Engineer: The target is a PKD domain-containing protein from a Gemmatimonadaceae bacterium: MRRLLFFAFAILGACSTESLATLPLDVVVEASRVTAAPGDSISFQVTAQGGQLIGIITAYGDGTEDQFGTGGARTARVTFHHAFSAPGTYQVRATVTDALAGQKDASTAVRIK

The starting minibinder is: QLLFRQRVKSLEEARRILERLVEEARRENPDFVLLATAEGDDSYTYIVRIKGRRYVFEYRRNGDTYDVEIYPQ

Co-folded model of the target and the binder:
Amino acid sequence: MRRLLFFAFAILGACSTESLATLPLDVVVEASRVTAAPGDSISFQVTAQGGQLIGIITAYGDGTEDQFGTGGARTARVTFHHAFSAPGTYQVRATVTDALAGQKDASTAVRIK
Amino acid sequence: QLLFRQRVKSLEEARRILERLVEEARRENPDFVLLATAEGDDSYTYIVRIKGRRYVFEYRRNGDTYDVEIYPQ
Repeated sequence: MRRLLFFAFAILGACSTESLATLPLDVVVEASRVTAAPGDSISFQVTAQGGQLIGIITAYGDGTEDQFGTGGARTARVTFHHAFSAPGTYQVRATVTDALAGQKDASTAVRIK
Repeated sequence: QLLFRQRVKSLEEARRILERLVEEARRENPDFVLLATAEGDDSYTYIVRIKGRRYVFEYRRNGDTYDVEIYPQ
């Protein structure tokens, strides 16, 4: 009798708790380098989490942007490759949109000499 | 429009096929540019530009299997 109750309790506990966790909405953007020349490719890794991620938009501060649809995932790691055509200091902003929690952004800066 | 699909049973096989397809595309197209990569819960995606057009190369879990696909973006 005790063994059967223990099995049922253990099985139910293992099945239900960890698969239902929702992650707080968050985003981080990291550049592969903080200084480059015009035409050099820089990687921007955007790491995001949430409940149902709709998408990520990365605006490069040079009038261009890229986007990736995340399809309702709870986590995403996206690496965008971008080259700046002119010297300047650019603020690169990543915005994540979550169906449940709304939007959040993060930014980083790169210097093109 | 789907340009390629292969269904496989394991993640490791899907990863190998995806990596092979991307490398073949890079090798065969001098104008190949990697625009983005993305990792989701059960998926991995390459977005590339070839001859001015964007293509998606990805694997994605589909039930007990993985689909490896190529399609235009």

Analyst: Every structure and binding effect here, however plausible, is computed rather than measured.

Engineer: The first variant changes the binder's leucine 34 to threonine and alanine 38 to tyrosine. Leu34 rests on the target's His81, and Ala38 on its Phe68 and Val78. Is the predicted effect on affinity positive, negative or null?

Analyst: Negative, with no reliable docking arrangement. Tyrosine may be too bulky for alanine's place, though either edit could be responsible.

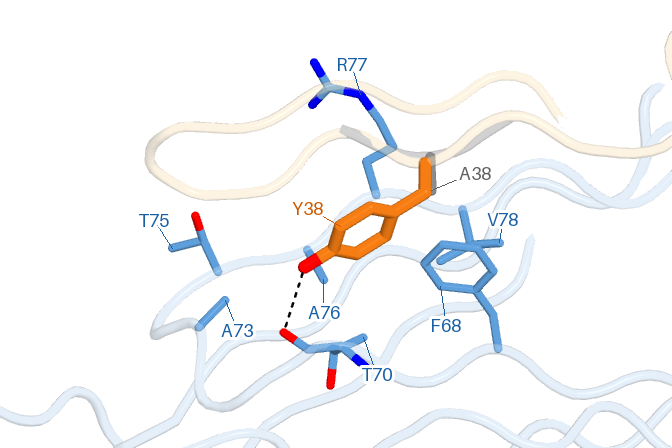
Alanine 38 to tyrosine near the target's Phe68 and Val78, with old side chains gray, new ones orange and target residues blue. Here and below, any dashes link polar atoms that lie close in one sampled model; the text goes by what most predictions agree on, which may be fewer bonds.

Engineer: The starting design remains the parent, our best so far. Any binding benefit from leucine 34 to phenylalanine with leucine 35 to glycine? Both meet the target's His81, Leu35 through a backbone hydrogen bond.

Analyst: None. It's a large predicted liability, and the binder's placement becomes uncertain. Glycine's flexibility may loosen the strand that pairs with the target.

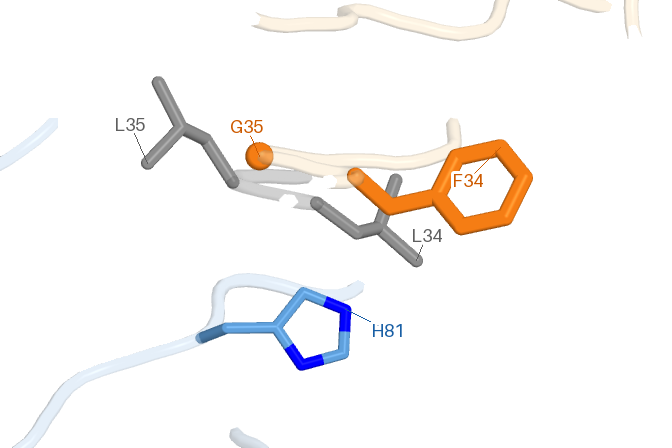
Leucine 35 to glycine and leucine 34 to phenylalanine beside the target's His81.

Engineer: Take leucine 35 to phenylalanine and threonine 37 to alanine, where the backbone bonds to the target's His81 and Thr79 respectively. These edits would impair recognition. True?

Analyst: True, as predicted, and no dependable pose emerges. Alanine favors strands less than threonine does, which might weaken the pairing.

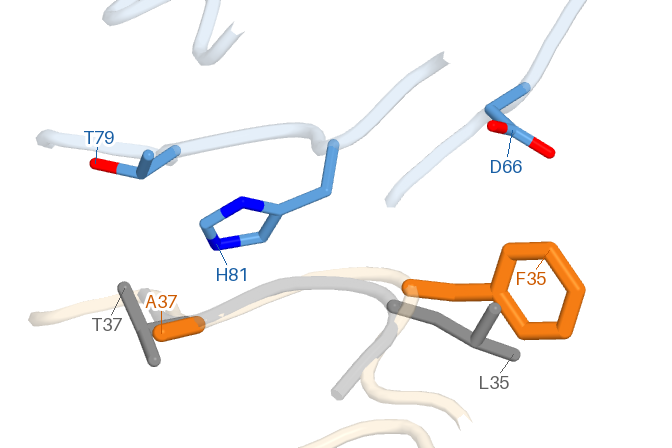
Leucine 35 to phenylalanine and threonine 37 to alanine near the target's Thr79 and His81.

Engineer: Next, alanine 38 to glutamate and glutamate 39 to tyrosine. Ala38 touches the target's Phe68 and Val78, while Glu39 has a backbone bond and salt bridge to its Arg77. A weaker or stronger partner?

Analyst: Weaker, the prediction suggests, with no convincing fit. Putting a charge against hydrophobic residues and removing a salt bridge could each hurt.

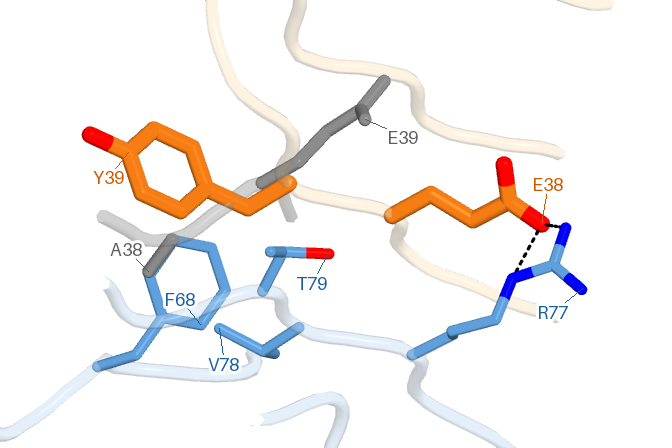
Glutamate 39 to tyrosine and alanine 38 to glutamate by the target's Phe68, Arg77 and Val78.

Engineer: How do leucine 35 to alanine and alanine 38 to isoleucine affect affinity? The old residues bond to the target's His81 and touch its Phe68 and Val78, respectively.

Analyst: The computed effect is strongly negative, and the docking is unresolved. Isoleucine suits a hydrophobic patch chemically, so its size may be the trouble, though Ala35 could contribute.

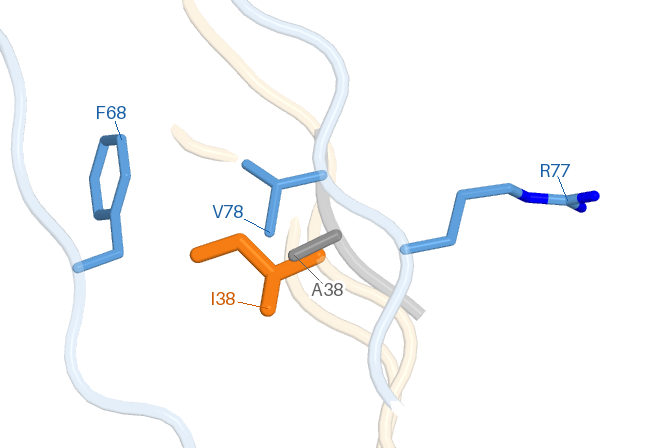
Alanine 38 to isoleucine against the target's Phe68 and Val78.

Engineer: On the following binder strands, Thr45 contacts the target's Phe68 and Arg54 forms a salt bridge with its Asp66. Any benefit from threonine 45 to isoleucine with arginine 54 to alanine?

Analyst: No, a predicted liability. The binder sits differently, and neither new residue holds a steady contact. The salt bridge may have helped fix its orientation.

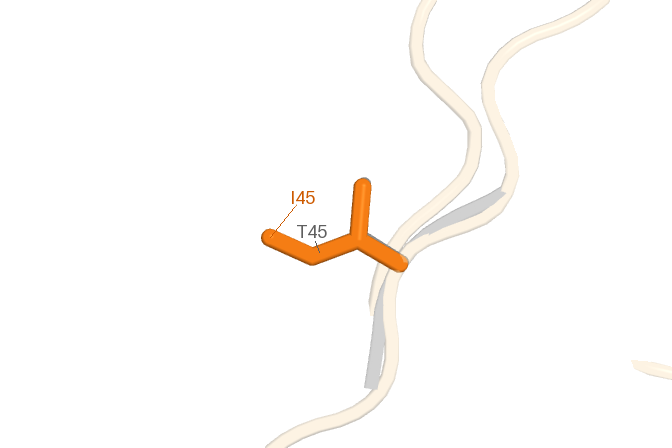
Threonine 45 to isoleucine, with the old binder laid onto the new pose.

Engineer: Thr45 and Ile47 both lean on the target's Phe68. Threonine 45 to asparagine with isoleucine 47 to leucine would impair recognition. True?

Analyst: Not true; predicted recognition stays about steady, and the parent stands. Asn45 still meets Phe68, while Leu47 only grazes the target's Gln67. These positions seem to tolerate replacements of similar size.

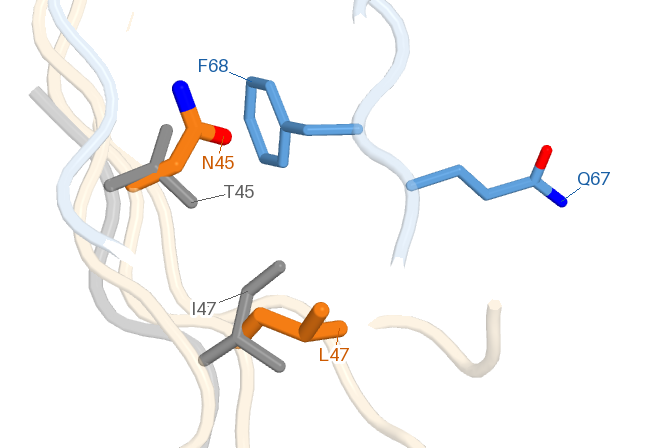
Isoleucine 47 to leucine and threonine 45 to asparagine near the target's Gln67 and Phe68.

Engineer: Consider glycine 40 to leucine and threonine 45 to tryptophan. Gly40 just brushes the target's Thr75, and Thr45 lies on its Phe68. Weaker or stronger?

Analyst: Much stronger, by prediction, so this becomes the parent. Leu40 nestles against the target's Phe68, Thr70 and Ala76, Trp45 keeps the Phe68 contact, and the binder's Asp41 gains one with the target's Arg74. Leucine probably covers hydrophobic surface that glycine left open, though the edits arrive together.

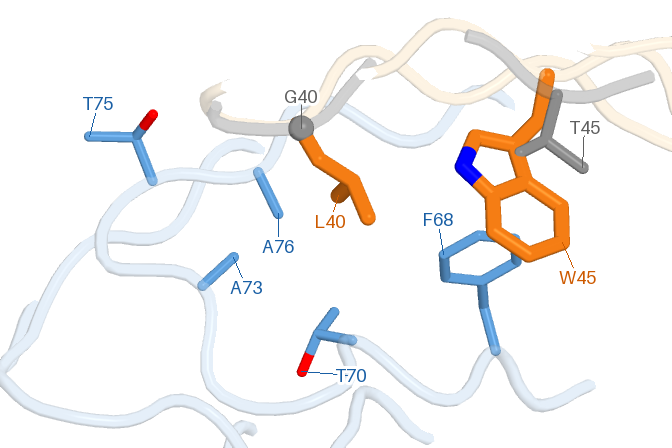
Glycine 40 to leucine and threonine 45 to tryptophan by the target's Phe68, Thr70 and Ala76.

Engineer: On that parent, what is the effect of alanine 38 to leucine with isoleucine 47 to alanine? Both old residues touch the target's Phe68, and Ala38 also its Val78.

Analyst: Negative, as modelled. Both positions keep those partners, but the binder's Leu40 loses Phe68, and its Ala36 shifts from the target's Phe80 to Phe68. The larger Leu38 may displace its neighbors' packing.

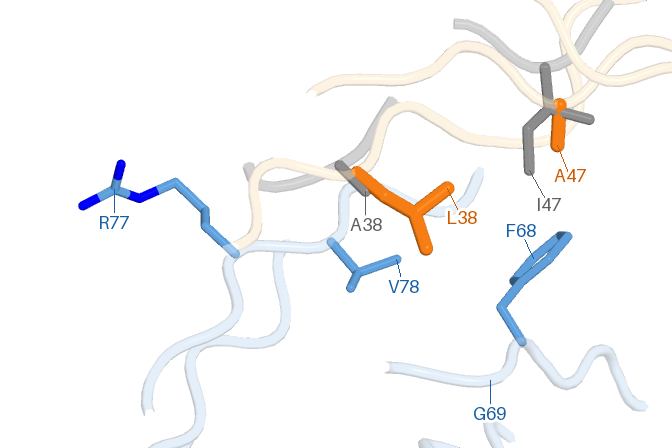
Alanine 38 to leucine and isoleucine 47 to alanine around the target's Phe68 and Val78.

Engineer: Any benefit from threonine 37 to serine with leucine 40 to phenylalanine? Thr37 pairs with the target's Thr79, and Leu40 covers its Phe68, Thr70 and Ala76.

Analyst: None; the predicted loss is large. Ser37 keeps the backbone bond, and Phe40 adds the target's Ala73 to leucine's contacts. However, the binder's Asp41 loses Ala73 and its Ala36 loses the target's Phe80. The ring may fit awkwardly, or serine may support the strand less well.

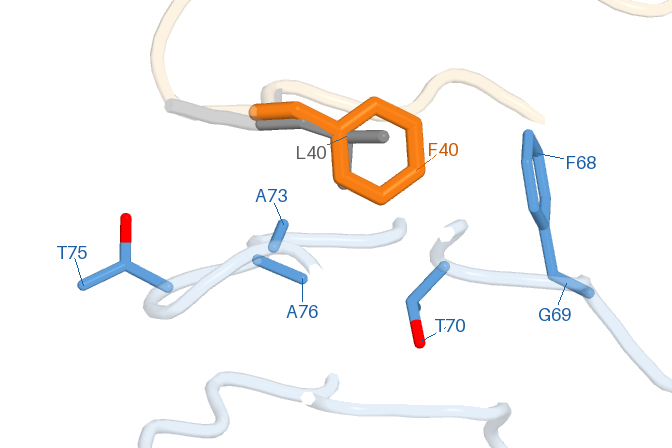
Leucine 40 to phenylalanine among the target's Phe68, Thr70, Ala73 and Ala76.

Engineer: Ala36 sits on the target's Phe80, and Ala38 on its Phe68 and Val78. Alanine 36 to methionine with alanine 38 to asparagine would impair recognition. True?

Analyst: True, and severely in the prediction, which finds no trustworthy pose. Asparagine brings a larger, polar group to a hydrophobic spot, a plausible cause, though methionine may share the blame.

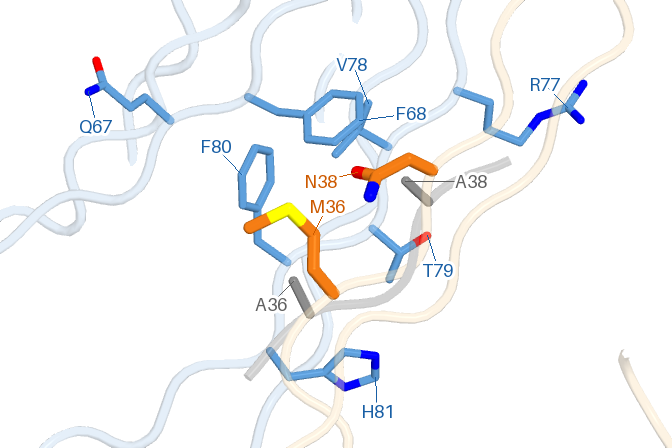
Alanine 36 to methionine and alanine 38 to asparagine facing the target's Phe68, Val78 and Phe80.

Engineer: Is the variant with leucine 35 to serine and alanine 36 to isoleucine weaker or stronger? Leu35 bonds to the target's His81, and Ala36 meets its Phe80.

Analyst: Neither, as far as predictions show. Both contacts persist. A backbone bond doesn't require leucine's side chain, and position 36 apparently has room for more than alanine.

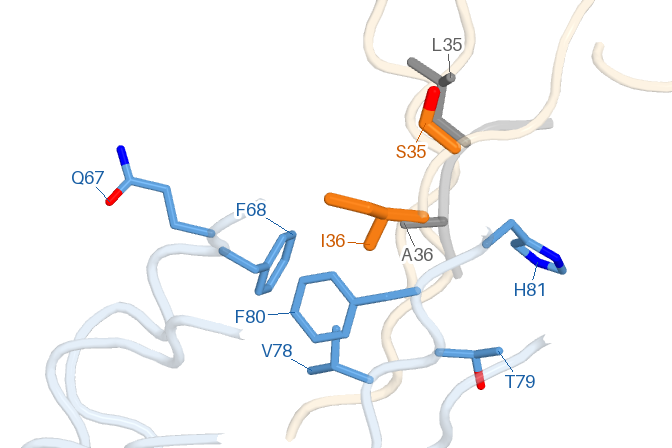
Alanine 36 to isoleucine and leucine 35 to serine near the target's Phe80 and His81.

Engineer: What about alanine 36 to valine with tryptophan 45 to threonine, at the contacts with the target's Phe80 and Phe68 respectively? Positive, negative or null?

Analyst: Essentially null in the prediction, with both contacts retained. That suggests Leu40 supplied most of the earlier gain, unless Val36 offsets the loss of tryptophan. The parent keeps Trp45.

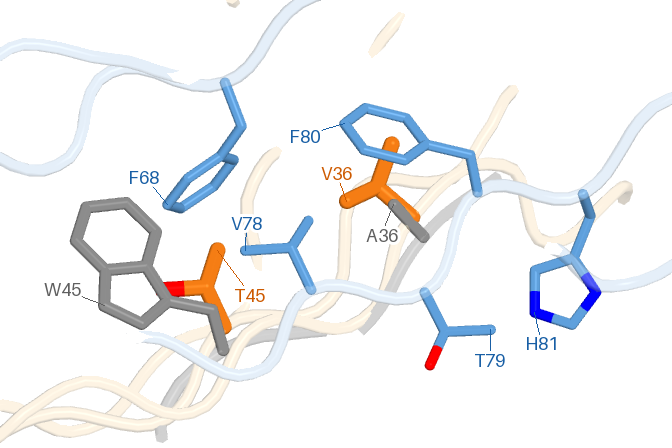
Alanine 36 to valine and tryptophan 45 to threonine by the target's Phe80 and Phe68.

Engineer: Any benefit from threonine 37 to asparagine with alanine 38 to leucine? Thr37 bonds to the target's Thr79, and Ala38 touches its Phe68 and Val78.

Analyst: No, a large predicted penalty. Asn37 keeps its bond and adds one to the target's His81, but the binder's Leu38, Leu40 and Trp45 all lack contact with Phe68. Its Ala36 again trades the target's Phe80 for Phe68. That repetition suggests Leu38 disturbs the packing.

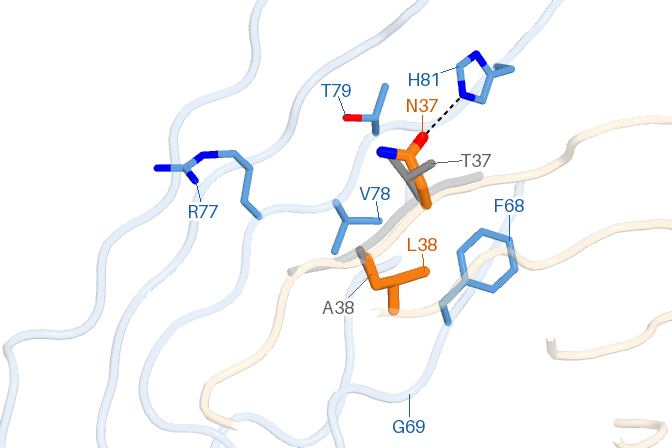
Alanine 38 to leucine and threonine 37 to asparagine near the target's Phe68, Val78, Thr79 and His81.

Engineer: Ala38 and Leu40 share the target's Phe68, with Ala38 also on its Val78 and Leu40 on its Thr70 and Ala76. Alanine 38 to proline with leucine 40 to valine would impair recognition. True?

Analyst: True, the expected impairment is large. Pro38 keeps alanine's partners, but Val40 reaches only Ala76, and the binder's Asp41 loses the target's Ala73 and Arg74. Valine is probably too short, and proline may distort the strand.

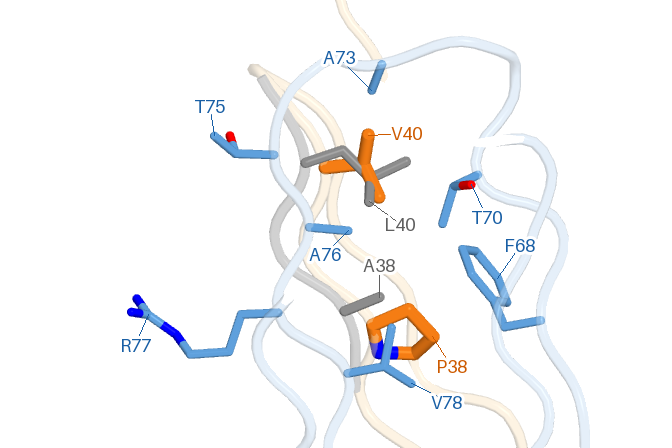
Leucine 40 to valine and alanine 38 to proline near the target's Phe68, Thr70, Ala76 and Val78.

Engineer: In the binder's helix, Arg20 and Glu28 make no lasting target contact. Weaker or stronger with arginine 20 to glutamate and glutamate 28 to arginine?

Analyst: Neither, by prediction. The new residues also stay off the target and the net charge is unchanged, which likely explains it.

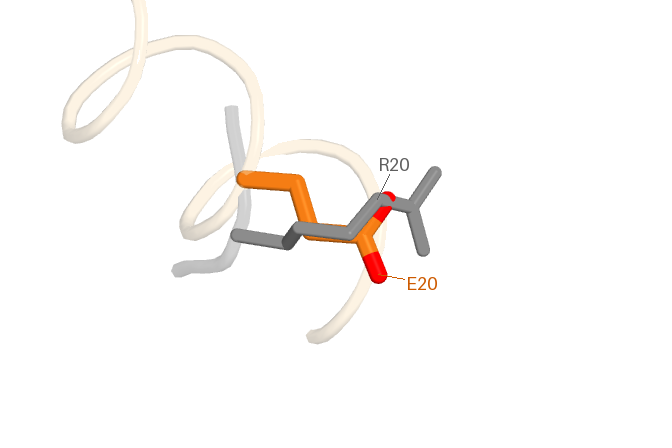
Arginine 20 to glutamate on the binder, with no target residue nearby.

Engineer: What is the effect of leucine 34 to phenylalanine with glutamate 39 to phenylalanine? Leu34 rests on the target's His81, and Glu39 pairs with its Arg77 by backbone and charge.

Analyst: Strongly negative, as computed. Phe39 retains the backbone bond but cannot form the salt bridge, Phe34 hardly reaches His81, and the binder's Ala36 leaves the target's Phe80. Both the missing charge and the looser packing probably matter.

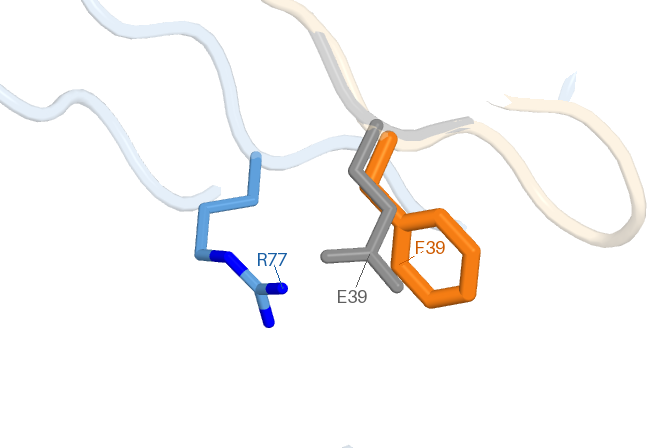
Glutamate 39 to phenylalanine beside the target's Arg77.

Engineer: Any benefit from alanine 36 to isoleucine with aspartate 41 to proline? Ala36 meets the target's Phe80. Asp41, in a loop, touches its Ala73 and Arg74 and hydrogen-bonds to its Arg74 and Thr75.

Analyst: Yes, a predicted benefit, making this the parent. Ile36 stays on Phe80, while Pro41 touches only Ala73 and gives up the hydrogen bonds. The contacts alone don't explain the gain. Proline may stiffen the loop, or isoleucine may pack better, although Ile36 brought no gain alongside Ser35.

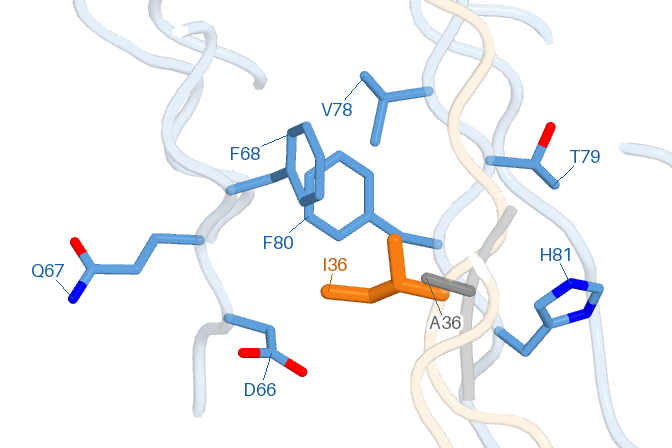
Alanine 36 to isoleucine near the target's Phe68, Val78 and Phe80.

Engineer: Leu35 bonds to the target's His81, and Arg54 bridges to its Asp66. Leucine 35 to tyrosine with arginine 54 to isoleucine would impair recognition. True?

Analyst: True, according to the prediction, so the parent stays. Tyr35 preserves the backbone bond, but Ile54 has no stable contact. Both variants lacking Arg54 fare worse, which points toward the salt bridge without isolating it.

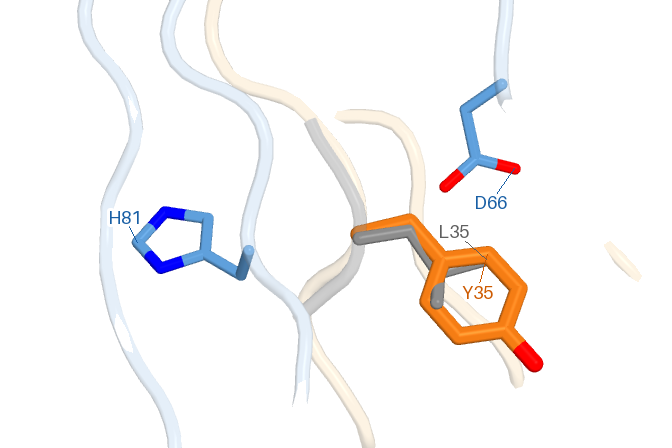
Leucine 35 to tyrosine near the target's Asp66 and His81.

Engineer: Which design is best overall?

Analyst: The one carrying alanine 36 to isoleucine, glycine 40 to leucine, aspartate 41 to proline and threonine 45 to tryptophan. It is predicted to bind far better than the start, with a confidently modelled interface. Its sequence is: QLLFRQRVKSLEEARRILERLVEEARRENPDFVLLITAELPDSYWYIVRIKGRRYVFEYRRNGDTYDVEIYPQ

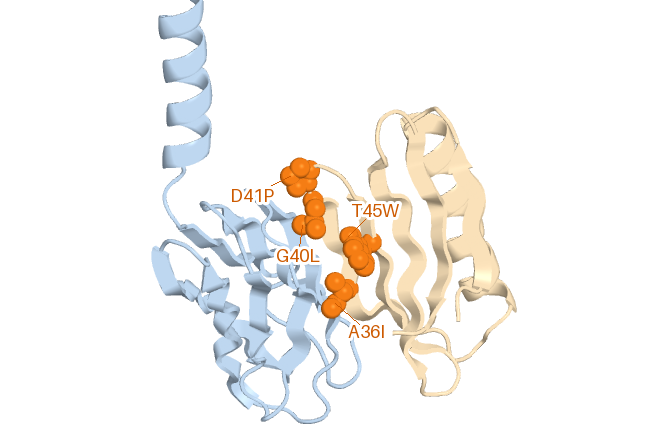
The final complex, with the target pale blue, the binder pale orange and side chains that differ from the start as orange spheres.

Engineer: What does this target want from a binder?

Analyst: The predictions favor a strand whose backbone at positions 35, 37 and 39 pairs with the target's His81, Thr79 and Arg77. Along it, they favor Leu34 on the target's His81, strand-friendly Thr37, a compact hydrophobic residue at 36 on its Phe80, and small Ala38 on its Phe68 and Val78. Leucine at 40 appears well sized for the target's Phe68, Thr70 and Ala76. Positions 45 and 47 also cover Phe68 but seem more forgiving, and Pro41 can replace the loop's hydrogen-bonding aspartate. Two salt bridges look worth keeping, from the binder's Glu39 to the target's Arg77 and from its Arg54 to the target's Asp66.

The predictions argue against enlarging position 38, using phenylalanine at 34, replacing Leu40 with valine or phenylalanine, putting glycine or proline within the pairing strand, or removing either salt bridge. Since the edits come in pairs, each individual preference remains an inference.